An arginine on a helix of bacterial ribose 5-phosphate isomerase B marks the site addressed here by a 78-residue minibinder. The site also offers a nonpolar patch of valine, alanine and leucine, along with several acidic side chains.

Target sequence: MRLVIASDHGGYELKEWLREQFAESSHTIEDLGPYNSDSVDYPDYAARVAGKVADGEADRGILVCGSGIGMSIAANKVDGIRAAVVQDVAHALLAAEHNNANILCLGARFTAPPLAADITDAWLTQECSGPRHHRRVQKIMDLQGH

Starting binder: PPDGLSEEDTEEDRRTAIKVALIREFMRISDAKLAKAAGSASEDEVEASLRKKFREFLRLLKGFDVPGARAMLAELRQ

The two are predicted to dock like this:
């Protein structure tokens, strides 16, 4: 799967750790920054990841900040994006299987690195299934209004 | 108005509940093993082994291979 990842300064270390954990996986992962822990504005990086996913240049994206909440809010402003902030593995499975989340948001202050890796693996392994879930996802997308 | 749950909806909910329960059991056992290995020389090896096993566990759940998932849990318990 073609993945893109970014963070803010609060998520920088967890982003770098996750990149290492998935470096030898069957997935490709493109780092969209930042490239150090200097203070940055998280919406800029949410937009980078969300843009790649929305344009089909990547299959899914990962965003990391202190809580994951701001990244999710910002990414969901981009048409075509379904970003979910996830803090446990069962929720990660559901985000993929029921909600067809195409961006995963993680909170570095609340998620230990091994748990973040397990969350990411669960989310990447599952796919949205069932007509009920696809119908509801379409209703989510219809809310964008155009 | 929408009707109640179909048999397919009920079966889907049952499968989801089973997968969630299986994931929670895996995580319980995994957390206990990591806690036991914490600060030891083997901690990194235990963590890597558990991540590899969890990836296979997730593949079993994707195919709804409940017997395979339960066999892995039994092996994991030692």
């Amino acid at each position: 799967m073609r993945l893109v990842i970014a963070s803010d300064h609060g998520g920088y270390e967890l982003k770098e750790w996750l990149r290492e954990q998935f470096a030898e996986s069957s997935h490709t992962i493109e780092d969209l920054g930042p490239y150090n822990s200097d203070s940055v504005d998280y919406p800029d990086y949410a937009a980078r990841v969300a843009g790649k996913v929305a344009d089909g240049e990547a299959d899914r994206g990962i965003l990391v900040c202190g809580s994951g909440i701001g990244m999710s809010i910002a990414a969901n402003k981009v048409d075509g994006i379904r970003a979910a902030v996830v803090q446990d593995v069962a929720h990660a499975l559901l985000a993929a299987e029921h909600n067809n989340a195409n961006i995963l948001c993680l909170g570095a202050r609340f998620t230990a690195p091994p748990l973040a890796a397990d969350i990411t693996d669960a989310w990447l392994t599952q796919e949205c299934s069932g007509p009920r879930h696809h119908r509801r996802v379409q209703k989510i997308m219809d809310l964008q209004g155009h | 108005p929408p009707d109640g749950l179909s048999e397919e909806d009920t079966e889907e909910d049952r499968r989801t509940a089973i997968k969630v329960a299986l994931i929670r059991e895996f995580m319980r056992i995994s957390d206990a093993k990591l806690a036991k290995a914490a600060g030891s020389a083997s901690e990194d090896e235990v963590e890597a082994s558990l991540r590899k096993k969890f990836r296979e566990f997730l593949r079993l759940l994707k195919g709804f291979d409940v017997p395979g998932a339960r066999a892995m849990l039994a092996e994991l318990r030692q």

All structures and effects described here come from computation, not from experiment. Each mutant is compared with the reference, the best design so far. Mutated residues belong to the binder, and the partners they touch belong to the target.

The first mutant has phenylalanine in place of Thr16 and valine in place of Met27, both on helix 1. Thr16 hydrogen-bonds to His98, while Met27 rests against Val89 and Asp118. Once both mutations are in the sequence, predicted affinity is about unchanged, and the start remains the reference. Phe16 spreads over Leu93, Leu94, Glu97 and His98, Val27 reaches only Val89, and binder Lys19 gains a hydrogen bond to Gln126. Gains and losses may cancel.

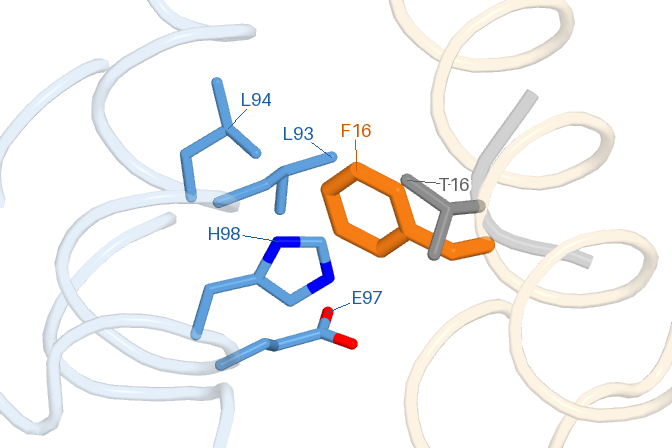
Phenylalanine (orange) in place of Thr16 (gray), with target Leu93, Leu94, Glu97 and His98 in blue. The close-ups each come from a single predicted structure, whose polar contacts are dashed; only those that persist from model to model count as bonds in the text.

On helix 2, Lys62 lies against Thr125 and forms a salt bridge with Glu127. Given phenylalanine in place of Lys62, the binder is expected to bind worse. The ring still meets Thr125 but cannot pair with the acid, a loss that apparently outweighs a new salt bridge from binder Asp9 to Arg132.

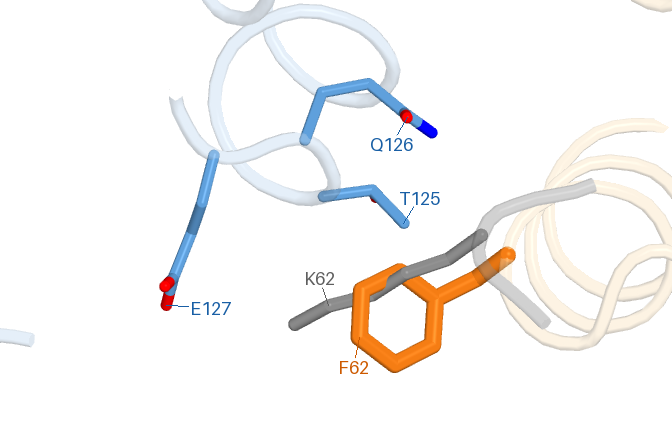
Phenylalanine in place of Lys62, near target Thr125, Gln126 and Glu127.

Next comes glutamate in place of Arg51, a helix 2 residue that touches Ala117 and pairs with Asp121: modelled binding deteriorates sharply. The mutant cannot be placed reliably on the target. A negative charge facing Asp118 and Asp121 is probably repelled.

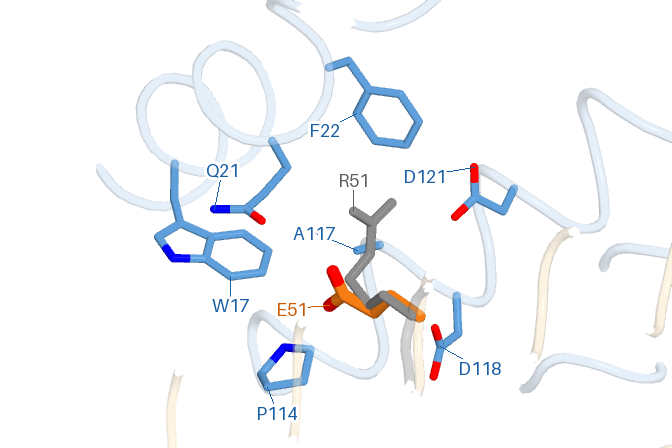
Glutamate in place of Arg51, overlaid on the earlier pose near target Ala117, Asp118 and Asp121.

The binder now receives asparagine in place of Glu12 and glutamine in place of Arg59. Glu12, on helix 1, pairs with Arg132 and hydrogen-bonds to His133; Arg59, on helix 2, only grazes Thr125. What follows is a predicted enhancement, and this mutant becomes the reference. Asn12 hydrogen-bonds to Ser129, while Gln59 stays peripheral. Binder Leu5 and Glu8 settle against Arg132 and Pro131 respectively, and binder Asp9 gives up its packing against Arg132. The amino-terminal region may sit better, but neither mutation can be credited alone.

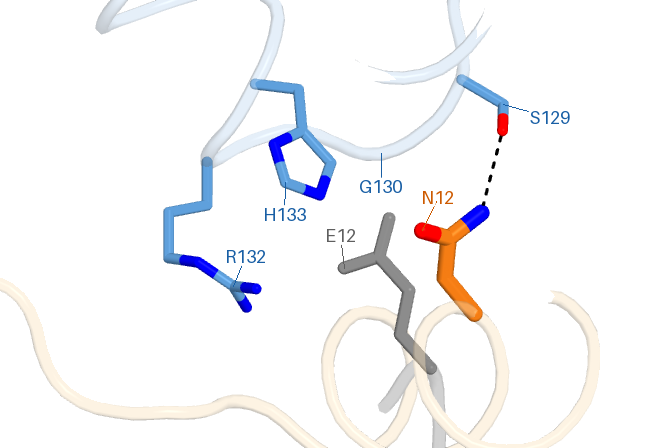
Asparagine in place of Glu12, near target Ser129, Gly130, Arg132 and His133.

In this reference, Arg51 only brushes Gln21, Pro114, Ala117 and Asp118. The model suggests that leucine in place of Arg51 leaves affinity far lower than before. No dependable bound arrangement emerges. Since leucine is neutral, repulsion cannot be the whole story at this position; the arginine's positive charge or polar reach seems to matter.

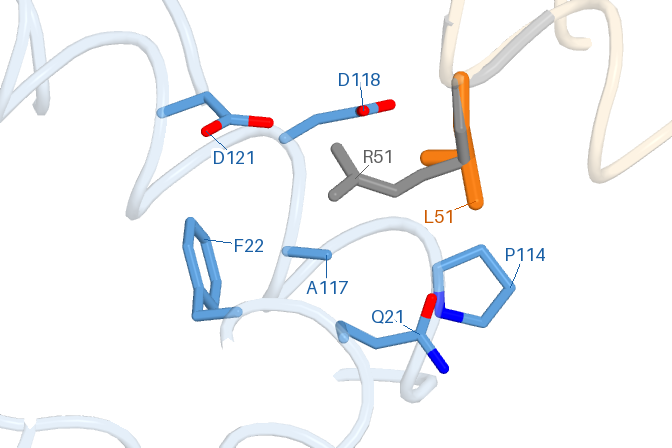
Leucine in place of Arg51, overlaid on the earlier pose near target Pro114, Asp118 and Asp121.

Asp3, in the binder's opening loop, touches Arg132 and forms salt bridges with Arg135 and Arg136. With glutamate in place of Asp3, computed binding stays put. Glu3 holds no lasting contact, which suggests that these loop salt bridges contribute little.

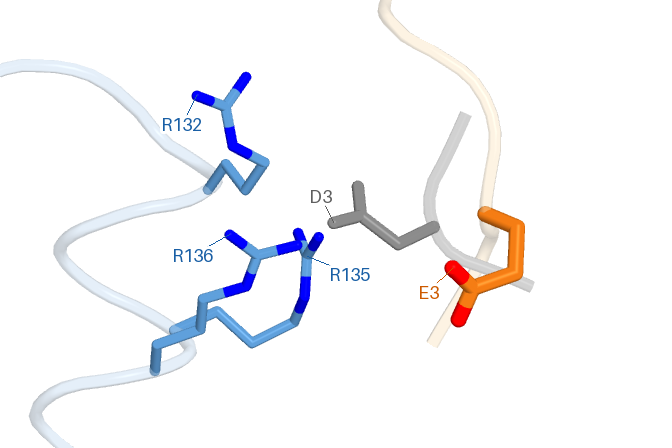
Glutamate in place of Asp3, near target Arg132, Arg135 and Arg136.

Phenylalanine in place of Arg51 puts a ring where the arginine skims Gln21, Pro114, Ala117 and Asp118. Once it is in the sequence, affinity is predicted to be much lower. The binding geometry is again uncertain. An aromatic ring seems no better than leucine at replacing a cation beside the target's aspartates.

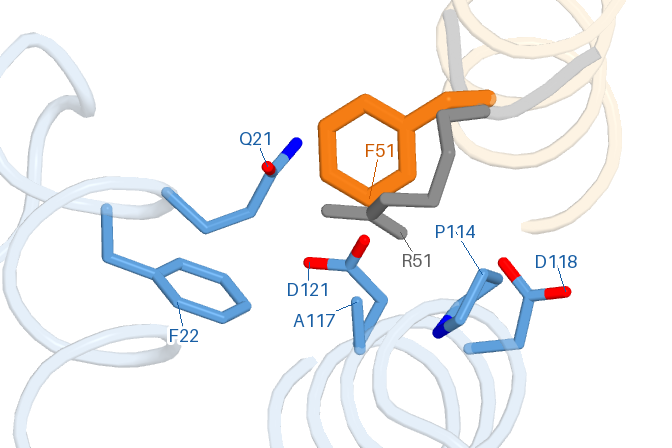
Phenylalanine in place of Arg51, near target Gln21, Ala117, Asp118 and Asp121.

Ile23, on helix 1, sits against the nonpolar Val89 and Leu93. If the binder is given phenylalanine in place of Ile23, it is expected to bind far worse. The ring keeps the same partners, and binder Phe54 even gains contact with Ala122, so the contacts do not explain the loss. A bulky, rigid side chain may crowd the interface.

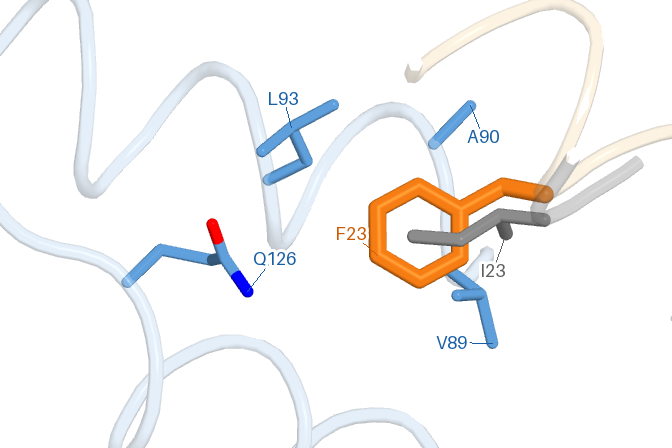
Phenylalanine in place of Ile23, near target Val89, Ala90 and Leu93.

Methionine in place of Ile23 alters the same contact with Val89 and Leu93: predicted binding holds steady against the reference. Met23 touches both residues, and its flexible, unbranched chain can probably adapt to a space that a ring cannot.

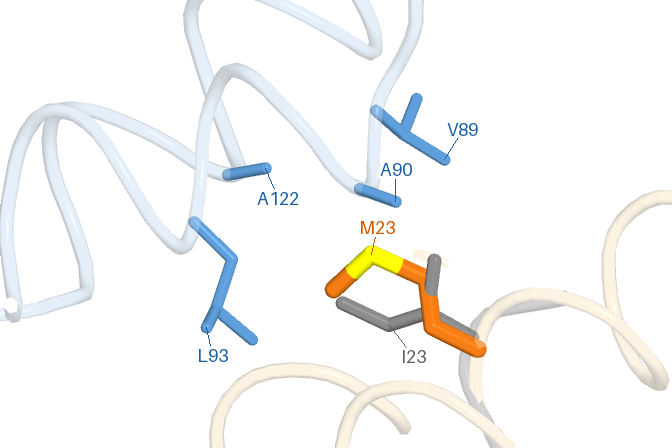
Methionine in place of Ile23, near target Val89, Ala90, Leu93 and Ala122.

The next mutation is isoleucine in place of Asp9, a helix 1 residue that hydrogen-bonds to the backbone of Arg132. What follows for modelled binding is severe impairment. Ile9 leans on Arg132, but its side chain cannot form that bond, and binder Leu5 and Glu8 lose their hold on Arg132 and Pro131. The aspartate may anchor this whole segment.

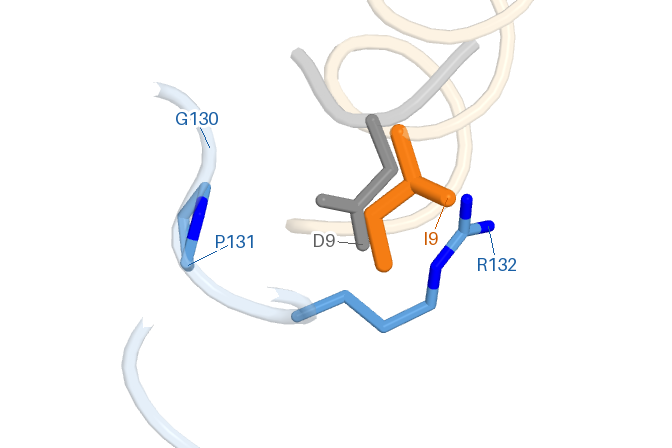
Isoleucine in place of Asp9, near target Gly130, Pro131 and Arg132.

Glu47, on helix 2, lies against Pro114. The model suggests that isoleucine in place of Glu47 leaves affinity higher than before, and the mutation is carried forward. The partner is still Pro114, whose nonpolar ring probably suits a hydrocarbon better than a carboxylate, which is costly to strip of water.

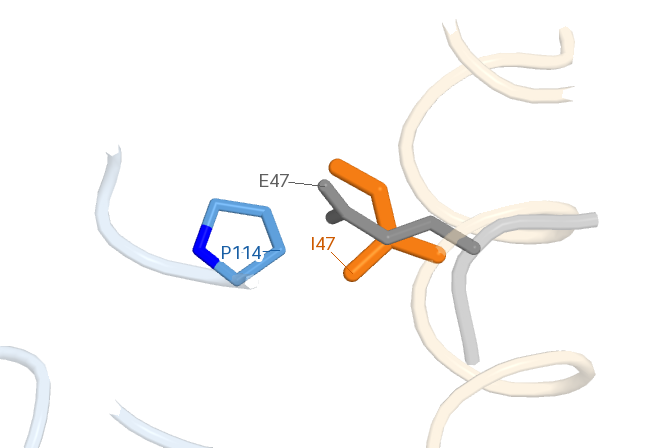
Isoleucine in place of Glu47, beside target Pro114.

Alanine in place of Ile23 cuts the side chain facing Val89 and Leu93 down to a methyl group. Predicted binding goes up, making this the reference. Ala23 scarcely reaches either residue, but other binder positions gain: Val20 meets Ala90, Thr16 meets His98, and Asn12 hydrogen-bonds to the backbone of Ser129. A small residue probably lets helix 1 settle closer, which also fits the results for methionine and phenylalanine.

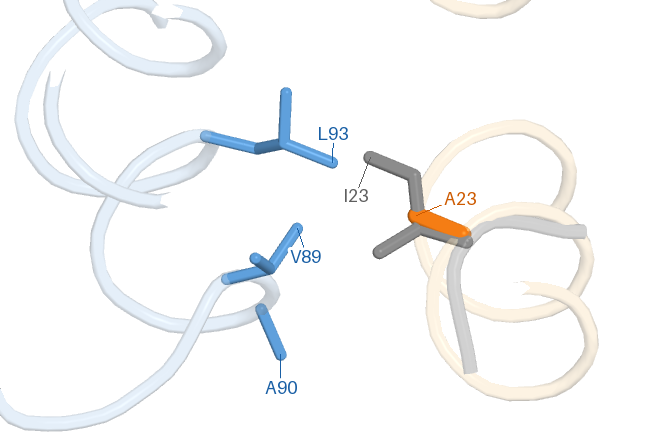
Alanine in place of Ile23, near target Val89, Ala90 and Leu93.

Asn12 now nestles against Ser129, bonding to its side chain and backbone. Once glutamate in place of Asn12 restores the starting residue, computed affinity is about the same, so asparagine stays. Glu12 only grazes Gly130, Arg132 and His133, and binder Glu8, Asp9 and Thr16 lose contacts. The unchanged outcome is hard to explain from these losses, and it cautions against crediting the earlier gain to Asn12 alone.

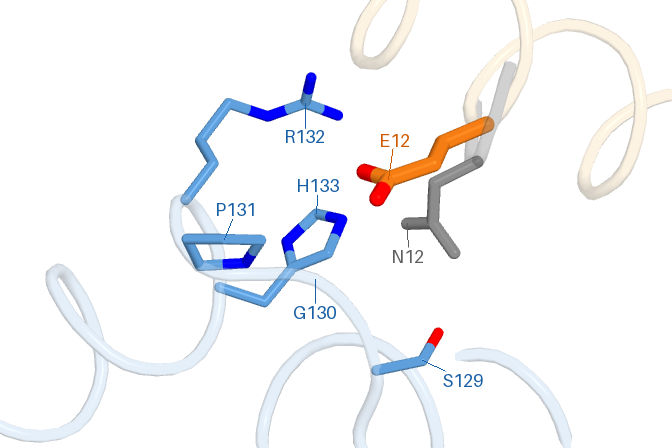
Glutamate in place of Asn12, near target Ser129, Gly130, Arg132 and His133.

Given threonine in place of Asn12, again replacing the partner of Ser129, the binder is expected to bind much as before. Thr12 rests on Ser129 and Gly130 without the hydrogen bonds, a further sign that they may be dispensable.

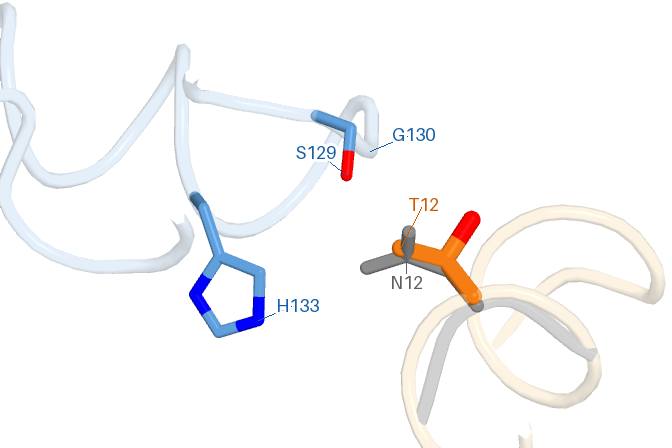
Threonine in place of Asn12, near target Ser129, Gly130 and His133.

Glutamine in place of Asp3 removes a charge from a loop residue that by now has no stable partner: modelled binding holds steady. Gln3 finds no partner either, so the position probably faces mostly solvent.

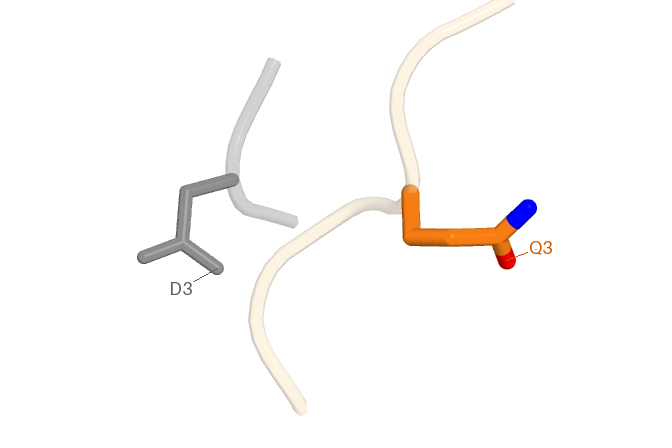
Glutamine in place of Asp3, with the old binder overlaid on the new pose and no target residue near enough to draw.

Another mutant combines serine in place of Thr16 with glutamine in place of Met27. Thr16 hydrogen-bonds to Glu97 and touches His98, while Met27 rests on Val89. The predicted result is no net effect. Ser16 hydrogen-bonds to both Glu97 and His98, and Gln27 keeps Val89 while bonding to Asp118. The added bonds may merely repay the cost of displacing water.

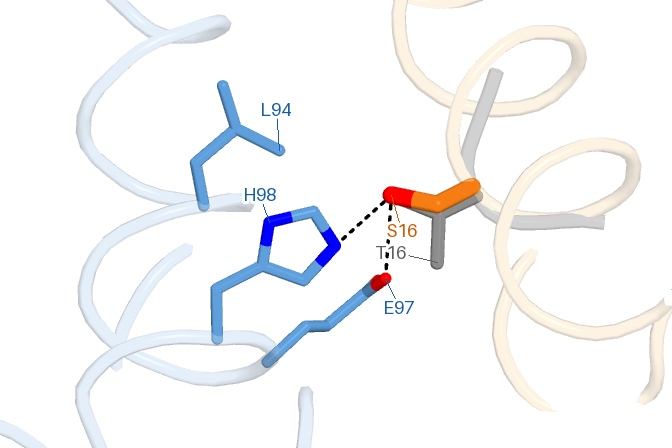
Serine in place of Thr16, near target Leu94, Glu97 and His98.

Val20, on helix 1, fits against Ala90, Leu93 and Leu94. The model suggests that leucine in place of Val20 leaves affinity about where it was. Leu20 covers the same patch, but binder Asn12 loses its bond to the Ser129 backbone and binder Thr16 parts from His98. Extra nonpolar surface may offset a looser fit nearby.

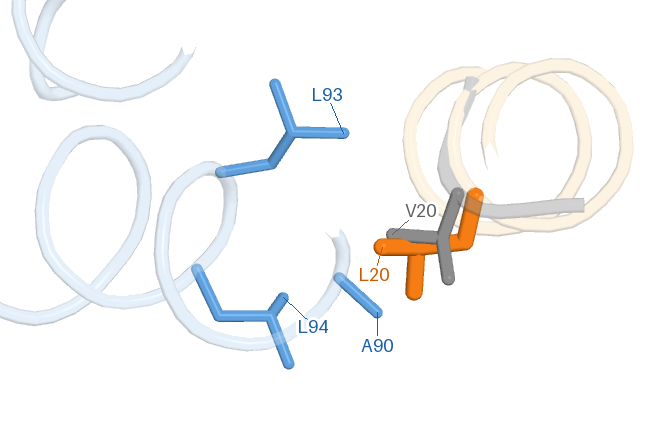
Leucine in place of Val20, near target Ala90, Leu93 and Leu94.

The best design overall carries asparagine in place of Glu12, alanine in place of Ile23, isoleucine in place of Glu47 and glutamine in place of Arg59. It is predicted to bind far better than the start, and its interface is modelled with confidence.

Final binder: PPDGLSEEDTENDRRTAIKVALAREFMRISDAKLAKAAGSASEDEVIASLRKKFREFLQLLKGFDVPGARAMLAELRQ

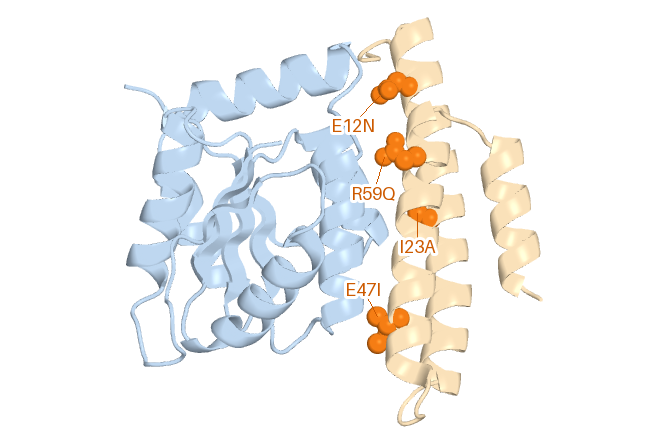
The final complex, with the target pale blue, the binder pale orange and the side chains that differ from the start as orange spheres.

The predictions favor a binder whose helix 1 lies close to the target's nonpolar patch, with a small residue at position 23 and an aliphatic one at position 20 over Ala90, Leu93 and Leu94. Polar contacts extend this surface: binder Asp9 and Asp13 engage target Arg132, while binder Thr16 and Lys19 engage target Glu97. On helix 2, they favor isoleucine at position 47 against Pro114, arginine at 51 pairing with Asp118 and Asp121, and lysine at 62 beside Thr125. Binder Phe54 and Leu58 supply further nonpolar packing, although no mutant tests them.

Binder positions 3, 12, 16 and 27 appear tolerant of the replacements tried, the last two judged only in combination. The mutations to avoid, on these predictions, are an acidic or nonpolar residue at position 51, a hydrocarbon side chain at 9, and an aromatic ring at 23 or, less severely, at 62.